The site on this target, the Transcription regulator PadR N-terminal domain-containing protein from Bacteria, poses a mixed chemical problem. Tyrosines and aliphatic side chains offer a surface to bury, but they lie among arginines and glutamates. A binder has to cover the nonpolar patch without leaving those charges short of water or partners.

Target sequence: MNTKNYFLSGVTELLILAILSKKDAYVYEIVKIINNESQDAFSLSLNTIYASTYKLENERKISEYSKRVGKKRTRVYYHIEEAGLEYLYDLMNNYRIITSKVNDILDLFTDDELNMGGHSNNE

Starting minibinder, 63 residues: EEEEEETEEEEDDRKQEIFRLFRELVSRSGSGSSEEALEVLLMMMDVFDLDVVIEMLEELLQQ

Predicted structure:
Amino acid sequence: MNTKNYFLSGVTELLILAILSKKDAYVYEIVKIINNESQDAFSLSLNTIYASTYKLENERKISEYSKRVGKKRTRVYYHIEEAGLEYLYDLMNNYRIITSKVNDILDLFTDDELNMGGHSNNE
Amino acid sequence: EEEEEETEEEEDDRKQEIFRLFRELVSRSGSGSSEEALEVLLMMMDVFDLDVVIEMLEELLQQ
């Protein structure tokens, strides 16, 4: 696992639920949105998103439905449920708290050279 | 560009079918989920051609 994917594993469900809070989507569409909005800063795979949606559906946080698309095939769309919205809110709140506190700790124990956006004024 | 997107969409169609079959198998076992079974499925998808994975799942459902 590369270092980018290591850090992303904790936020995958957050990103999926955030997207689904605005529109129903299928897995390929979710992957494209994440990669486009991040300007390909990381590469989440179809398998990663399928694994996450499988778990979220089992927990009743999202639901699936099939929709016929043109002549080609049926697509499976996901819809966020109320439990998923509650979970999204909790994830966003904890994400903000945790990232703030991680930054606070890093500022205490690292030099400005390691902290790319931190307290560059210190010697 | 469109051809590459259609190929990726075709891969997604196969994976969509795999997960549909997998959910049905897990439902028949009386369990809504199993992380161990999901990990095995993901390993199979990495090792085997997706059409082979579909055939394997279809055989298991025909019991």

All structures and binding outcomes here are computed predictions, and none comes from an assay. Each candidate makes replacements in the incumbent, the best design so far. Residues belong to the binder unless marked as the target's.

## Candidate 1

K15A, R23K and V26T all fall in helix 1. K15 lies against target L46 and Y50 and hydrogen-bonds to target N47. R23 meets target Y54 and pairs with target E57 and E64, while V26 grazes target Y54. The variant is predicted to perform far worse than the incumbent. No reliable pose emerges, though alanine is plausibly too short to reach the partners of K15.

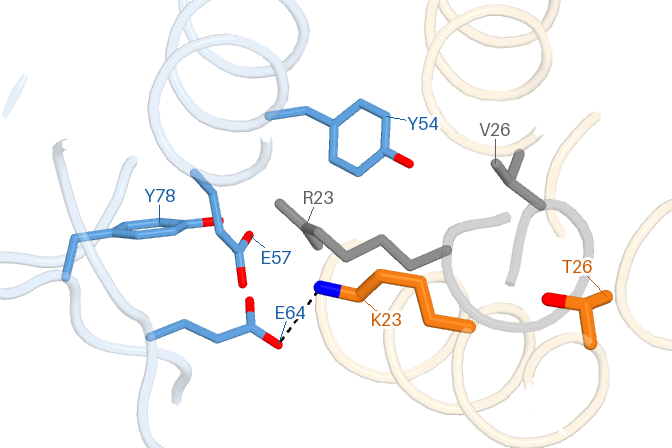
R23K and V26T near target Y54, E57 and E64, with old side chains gray, new ones orange and target residues blue. Dashes in these pictures mark polar contacts in a single prediction; the text goes by what most predictions agree on, which may be fewer bonds.

## Candidate 2

E6R changes a loop residue with no steady contact. E9G removes a helix 1 side chain that rests on target Y28 and pairs with target R75. L42V shortens a helix 2 residue brushing target N47 and A51. In the model, these render the binder less sticky. Its placement is uncertain, but a lost salt bridge and glycine's poor helix propensity could both contribute.

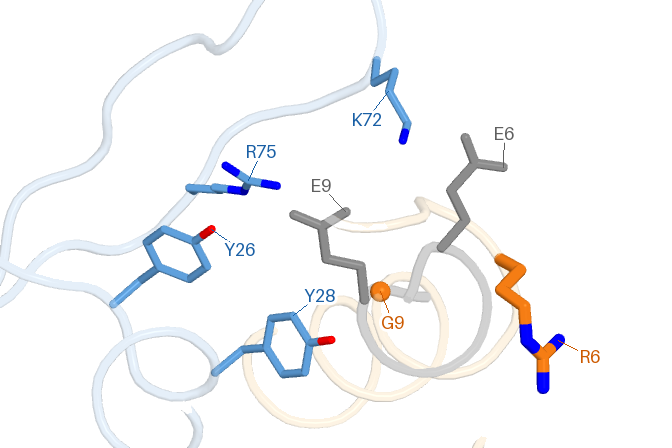
E9G and E6R, shown with target Y28, K72 and R75.

## Candidate 3

F22V removes a helix 1 ring from target Y54, while M45T and D46T alter helix 2 residues that skim target N47. The predicted interaction loses much strength against the incumbent. The pose is unresolved. All three new residues are beta-branched, which may strain the helices.

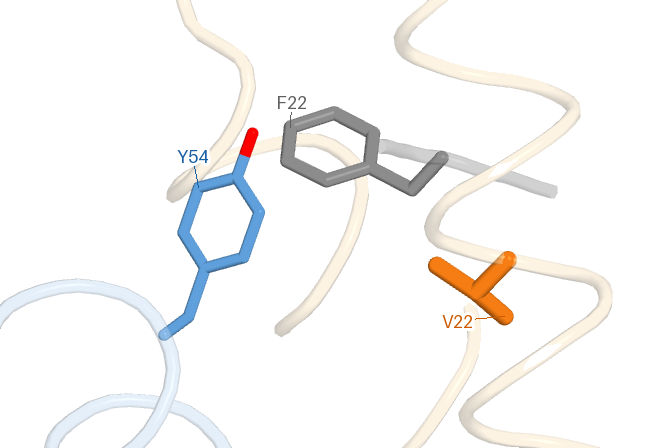
F22V beside target Y54.

## Candidate 4

E8Q, D12N and K15M neutralize three helix 1 charges. E8 touches target Y28. D12 nestles among target Y28, L46 and Y50, hydrogen-bonding to the last, and K15 engages target L46, N47 and Y50. Should the binder carry these, its affinity is expected to fall sharply. No trustworthy structure results, but the hydrogen bonds of D12 may need a charged acceptor.

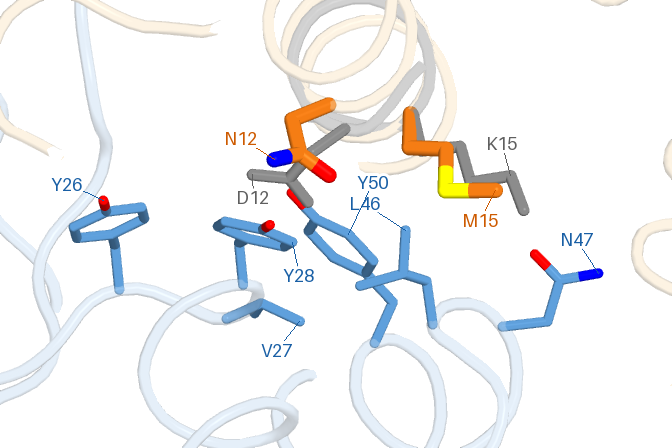
D12N and K15M with target Y28, L46, N47 and Y50.

## Candidate 5

E6R in the loop joins E8M and D12F, which replace two acids lying on target Y28. The computed performance is far worse than the incumbent's. The geometry is in doubt, although phenylalanine cannot supply a side-chain hydrogen bond to target Y50 and may crowd the site.

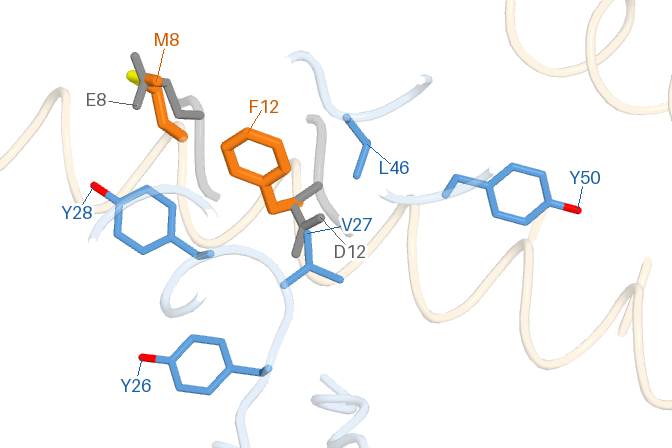
D12F and E8M with target Y28, L46 and Y50.

## Candidate 6

E9V and D12P replace the partners of target R75 and Y50, respectively. L38A trims a helix 2 leucine seated on target A51 and Y54. Together they leave the modelled binder much less sticky, with no dependable placement. Proline may disrupt helix 1, but its effect cannot be separated from the others.

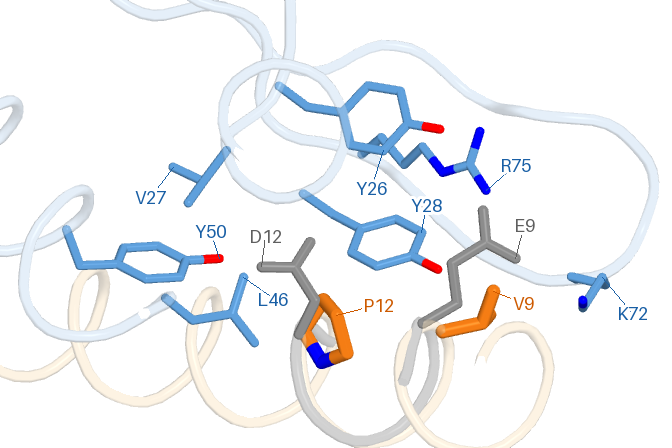
D12P and E9V with target Y28, Y50 and R75.

## Candidate 7

E9Q neutralizes the partner of target R75, and F19S removes a helix 1 ring spanning target Y50 and Y54. E35D shortens a helix 2 acid without lasting contacts. The computed interaction is much weaker than the incumbent's. The complex is poorly defined, with lost aromatic burial one plausible cause.

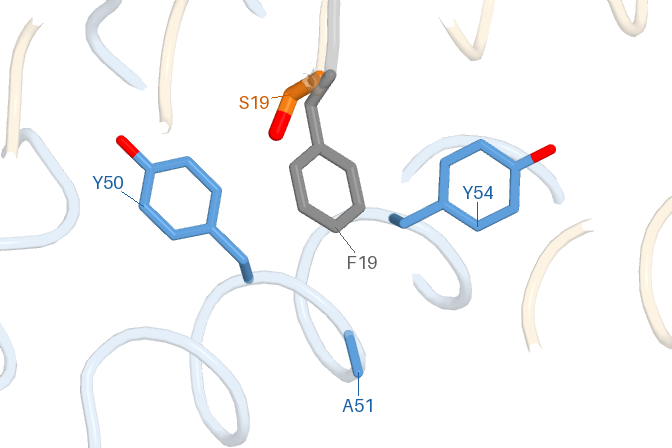
F19S with target Y50, A51 and Y54.

## Candidate 8

R23K changes the base that meets target Y54, E57 and E64. M45L alters a glancing contact with target N47, and E58K reverses a helix 3 charge outside the interface. With these replacements, predicted affinity rises, and all three pass into the new incumbent.

K23 keeps both salt bridges and the tyrosine contact. E9 gains packing and a hydrogen bond with target Y26, and E10 reaches target R73. Meanwhile K15 leaves target L46, and target Y50 loses its packing with D12 and its backbone hydrogen bond with Q16. These mixed shifts do not clearly explain the gain. They suggest that R23K alone is not what harms candidate 1.

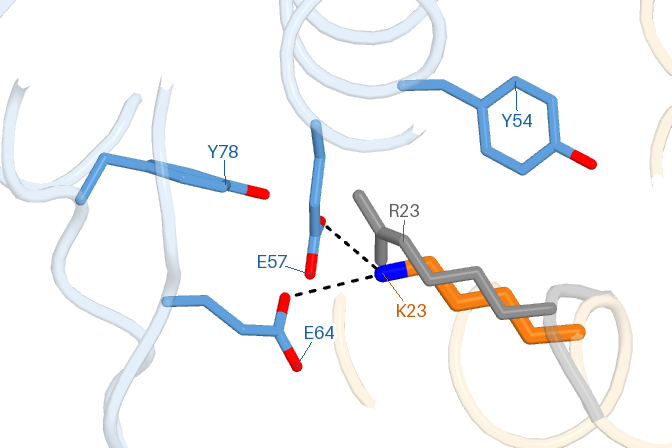
R23K with target Y54, E57 and E64.

## Candidate 9

E8D shortens an acid now touching target Y28 and L46. D13A removes helix 1 salt bridges to target R73 and R75, and K23L removes those to target E57 and E64. The variant is predicted to fare far worse than the incumbent. It has no credible pose, perhaps because charge pairing disappears at both ends of the site.

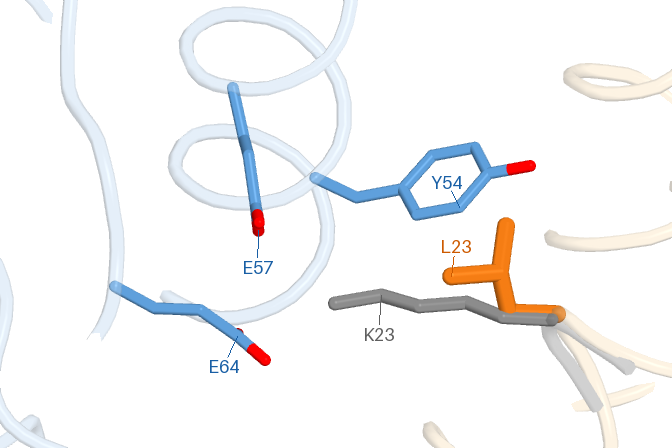
K23L with target Y54, E57 and E64.

## Candidate 10

E10Q and F19V change helix 1 residues lying on target R73 and Y50, respectively. S34W enlarges a helix 2 serine that grazes target Y54. The set makes the binder far less sticky in the prediction. New contacts cannot be assigned, but valine may leave a gap, or tryptophan may not fit.

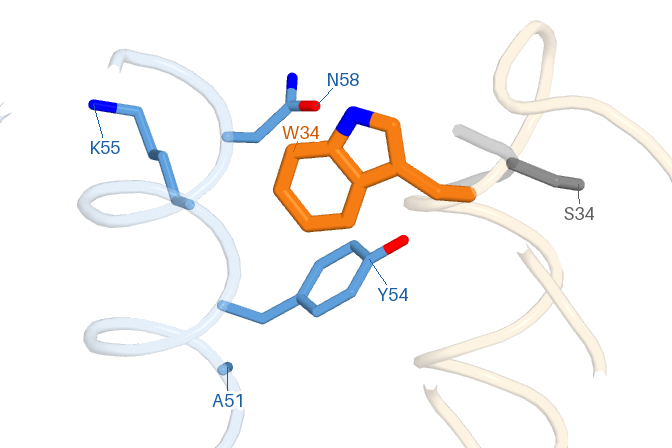
S34W with target Y54, K55 and N58.

## Candidate 11

E9K and D13A replace acids that both pair with target R75, while L38A cuts back the cover on target A51 and Y54. The modelled interaction loses a great deal of strength, and the pose is unreliable. Lysine facing the target's arginines probably turns attraction into repulsion.

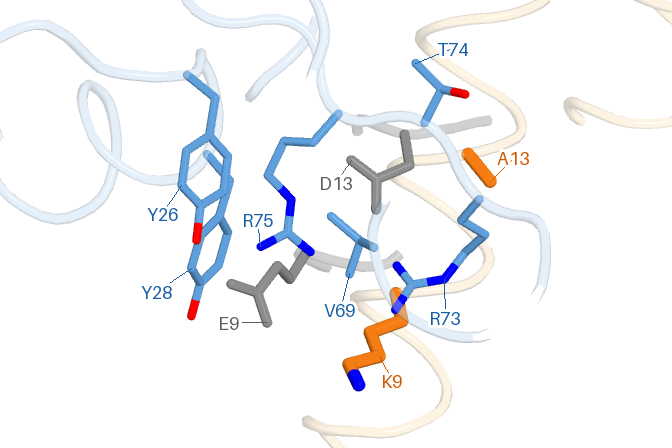
E9K and D13A with target Y28, R73 and R75.

## Candidate 12

E11I replaces a helix 1 acid resting on target L46, and K15V replaces the lysine meeting target N47 and Y50. L45M restores methionine beside target N47. Should the binder carry these, its computed affinity will fall steeply. No clear arrangement emerges, though two beta-branched residues a turn apart may weaken the helix.

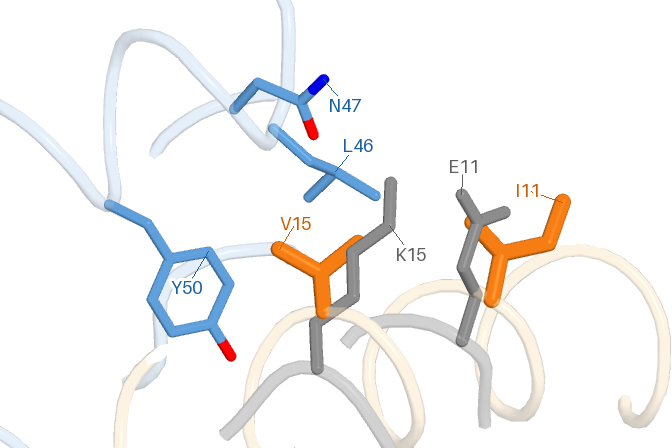
K15V and E11I with target L46, N47 and Y50.

## Candidate 13

E11K and K15L revisit the positions facing target L46, N47 and Y50, and L42M changes a residue lying on target A51. The variant is predicted to perform better than the incumbent and succeeds it, carrying all three forward.

L15 gives up the hydrogen bond to target N47 but covers target L46 and Y50. M42 spans target N47 and A51, while K11 only brushes target L46. E9 trades target Y26 for a salt bridge with target R73, E8 leaves target L46, and D12 and Q16 recover their lost contacts with target Y50. Better nonpolar fit is a likely reason, though no replacement is isolated.

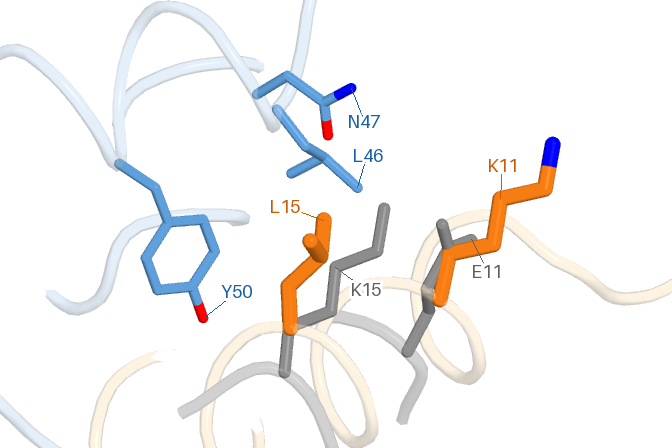
K15L and E11K with target L46, N47 and Y50.

## Candidate 14

E3N and S31G fall in loops and R14K in helix 1. None of the old residues holds a steady target contact. The replacements render the modelled binder stickier, and all three enter the incumbent. The new residues also stay clear of the target, so the contacts do not explain the gain.

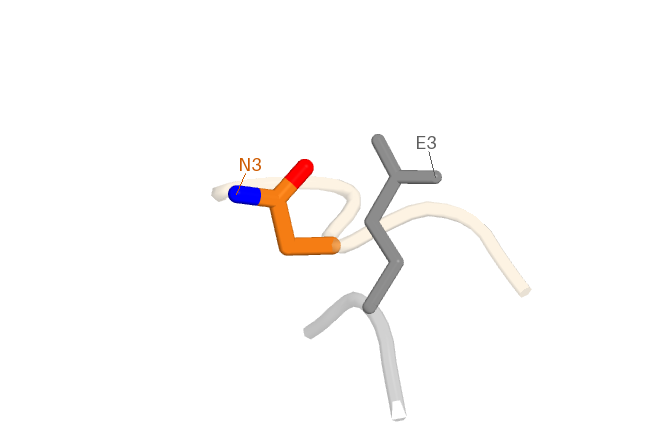
E3N, with no target residue near enough to draw.

## Candidate 15

D12S shrinks the acid among target Y28, L46 and Y50. D13E lengthens a partner of target R73, and V26A trims a light contact with target Y54. The predicted interaction weakens greatly against the incumbent.

S12 keeps the hydrogen bonds to target Y50 but no longer packs against it. E13 retains the salt bridge, A26 still grazes target Y54, and L15, Q16 and F19 gain packing. So large a loss is hard to read from these contacts, although the missing carboxylate at position 12 may matter.

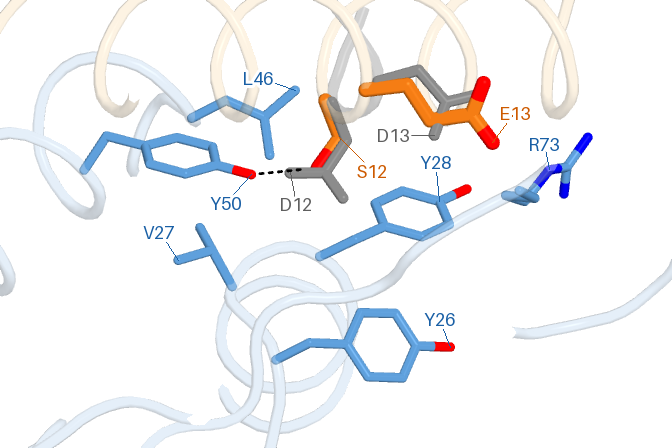
D12S and D13E with target Y28, L46, Y50 and R73.

## Candidate 16

D13W replaces an acid paired with target R73. L15T changes the leucine covering target L46 and Y50, and V26F enlarges the valine beside target Y54. With these in place, affinity is expected to fall.

W13 spreads over target V69, R73, T74 and R75, but neither it nor E9 forms a salt bridge with target R73. T15 loses target L46, Q16 loses its backbone hydrogen bond with target Y50, and F26 finds no steady partner. The added surface apparently fails to repay those losses.

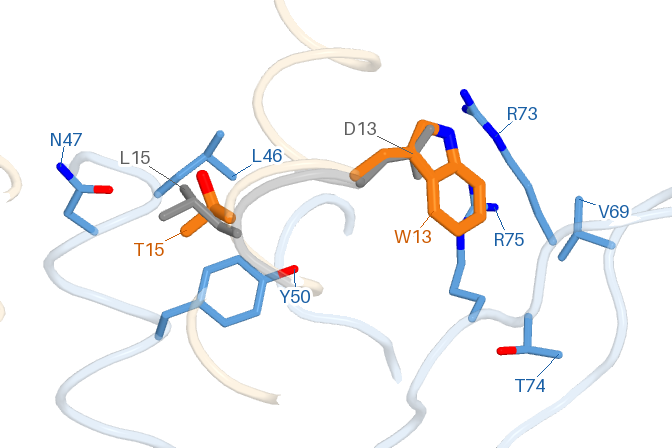
D13W and L15T with target L46, Y50, R73 and R75.

## Candidate 17

E9D shortens the acid bridging target R73 and R75. F22W enlarges a ring on target Y54, and S34Y enlarges a serine skimming target Y54 and N58. Predicted performance is far below the incumbent's. The pose is uncertain, but aspartate may lack reach, or the two rings may crowd target Y54.

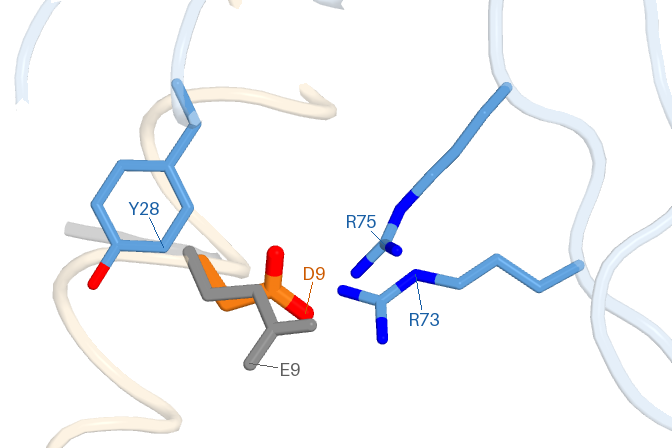
E9D with target Y28, R73 and R75.

## Candidate 18

E1N and G32R in loops, and D51S in helix 3, replace residues with no persistent target contact. They leave the modelled binder about as sticky as before, and the incumbent stays. The new side chains also miss the target, which probably accounts for their tolerance.

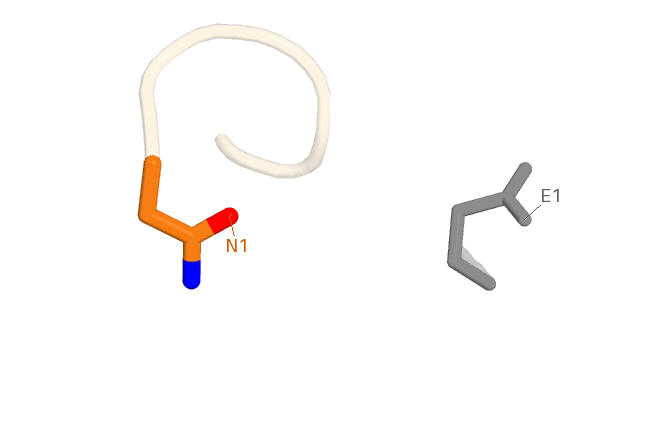
E1N, with no target residue within drawing range.

## Candidate 19

E9W replaces the acid paired with target R73 and R75, and L15I reshapes the side chain on target L46 and Y50. Q16E charges a helix 1 amide that hydrogen-bonds to the backbone of target T74 and V76. The computed interaction loses much of the incumbent's strength.

W9 lies on target Y26, Y28 and R75 without salt bridges, while I15 keeps both partners. E16 retains the bond to target V76 but loses target T74, and D12 loses its backbone hydrogen bond with target Y50. Lost charge pairing and the missing amide donor are both plausible causes.

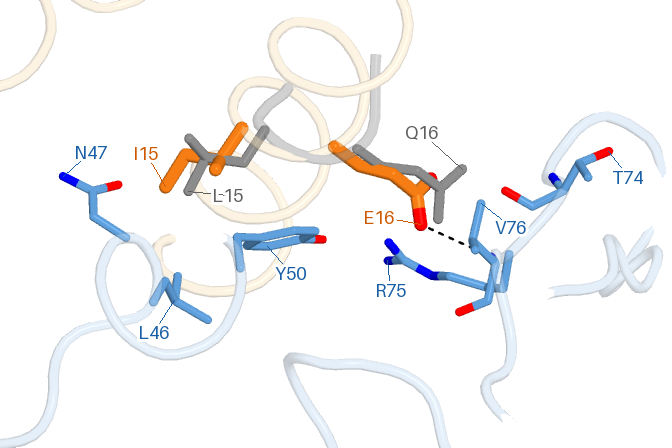
Q16E and L15I with target L46, Y50, T74 and V76.

## Final design

Candidate 14 is the best overall, with predicted binding far better than the start and a confidently modelled interface. It carries E3N, E11K, R14K, K15L, R23K, S31G, L42M, M45L and E58K.

Final sequence: EENEEETEEEKDDKLQEIFRLFKELVSRSGGGSSEEALEVLMMMLDVFDLDVVIEMLKELLQQ

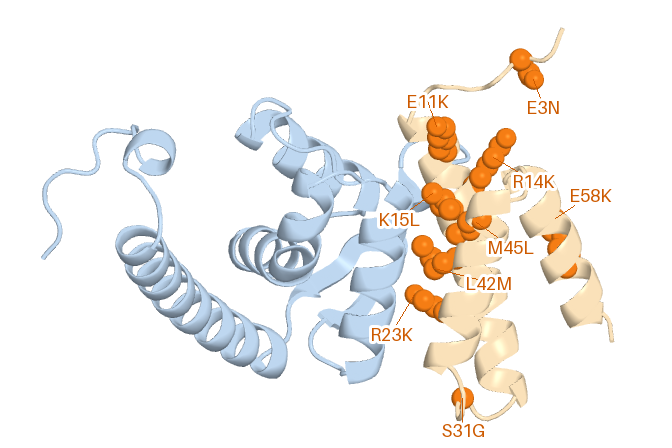
The whole final complex, with the target pale blue, the binder pale orange and side chains that differ from the start as orange spheres.

## What the target wants

Because replacements come in threes, preferences at single positions are inferences. The predictions favor a helix 1 that follows the target's chemistry from basic through nonpolar to acidic. E9 and D13 supply acids for the patch formed by target R73 and R75, while E8 rests on target Y28. D12 hydrogen-bonds to target Y50, and every candidate replacing it is predicted to bind far worse. Q16 offers an amide to the backbone of target T74 and V76.

In the middle, the models favor leucine at 15 over target L46 and Y50, and phenylalanines at 19 and 22 along target Y50 and Y54. From helix 2, the nonpolar L38, M42 and L45 together cover target N47, A51 and Y54. Position 23 suits a base, lysine or arginine, facing target E57 and E64.

The predictions disfavor combinations that remove these paired charges, trade salt bridges for aromatic bulk, shrink the central nonpolar residues or put a large ring at position 34. Proline, glycine and beta-branched replacements along the binding face of helix 1 also appear best avoided.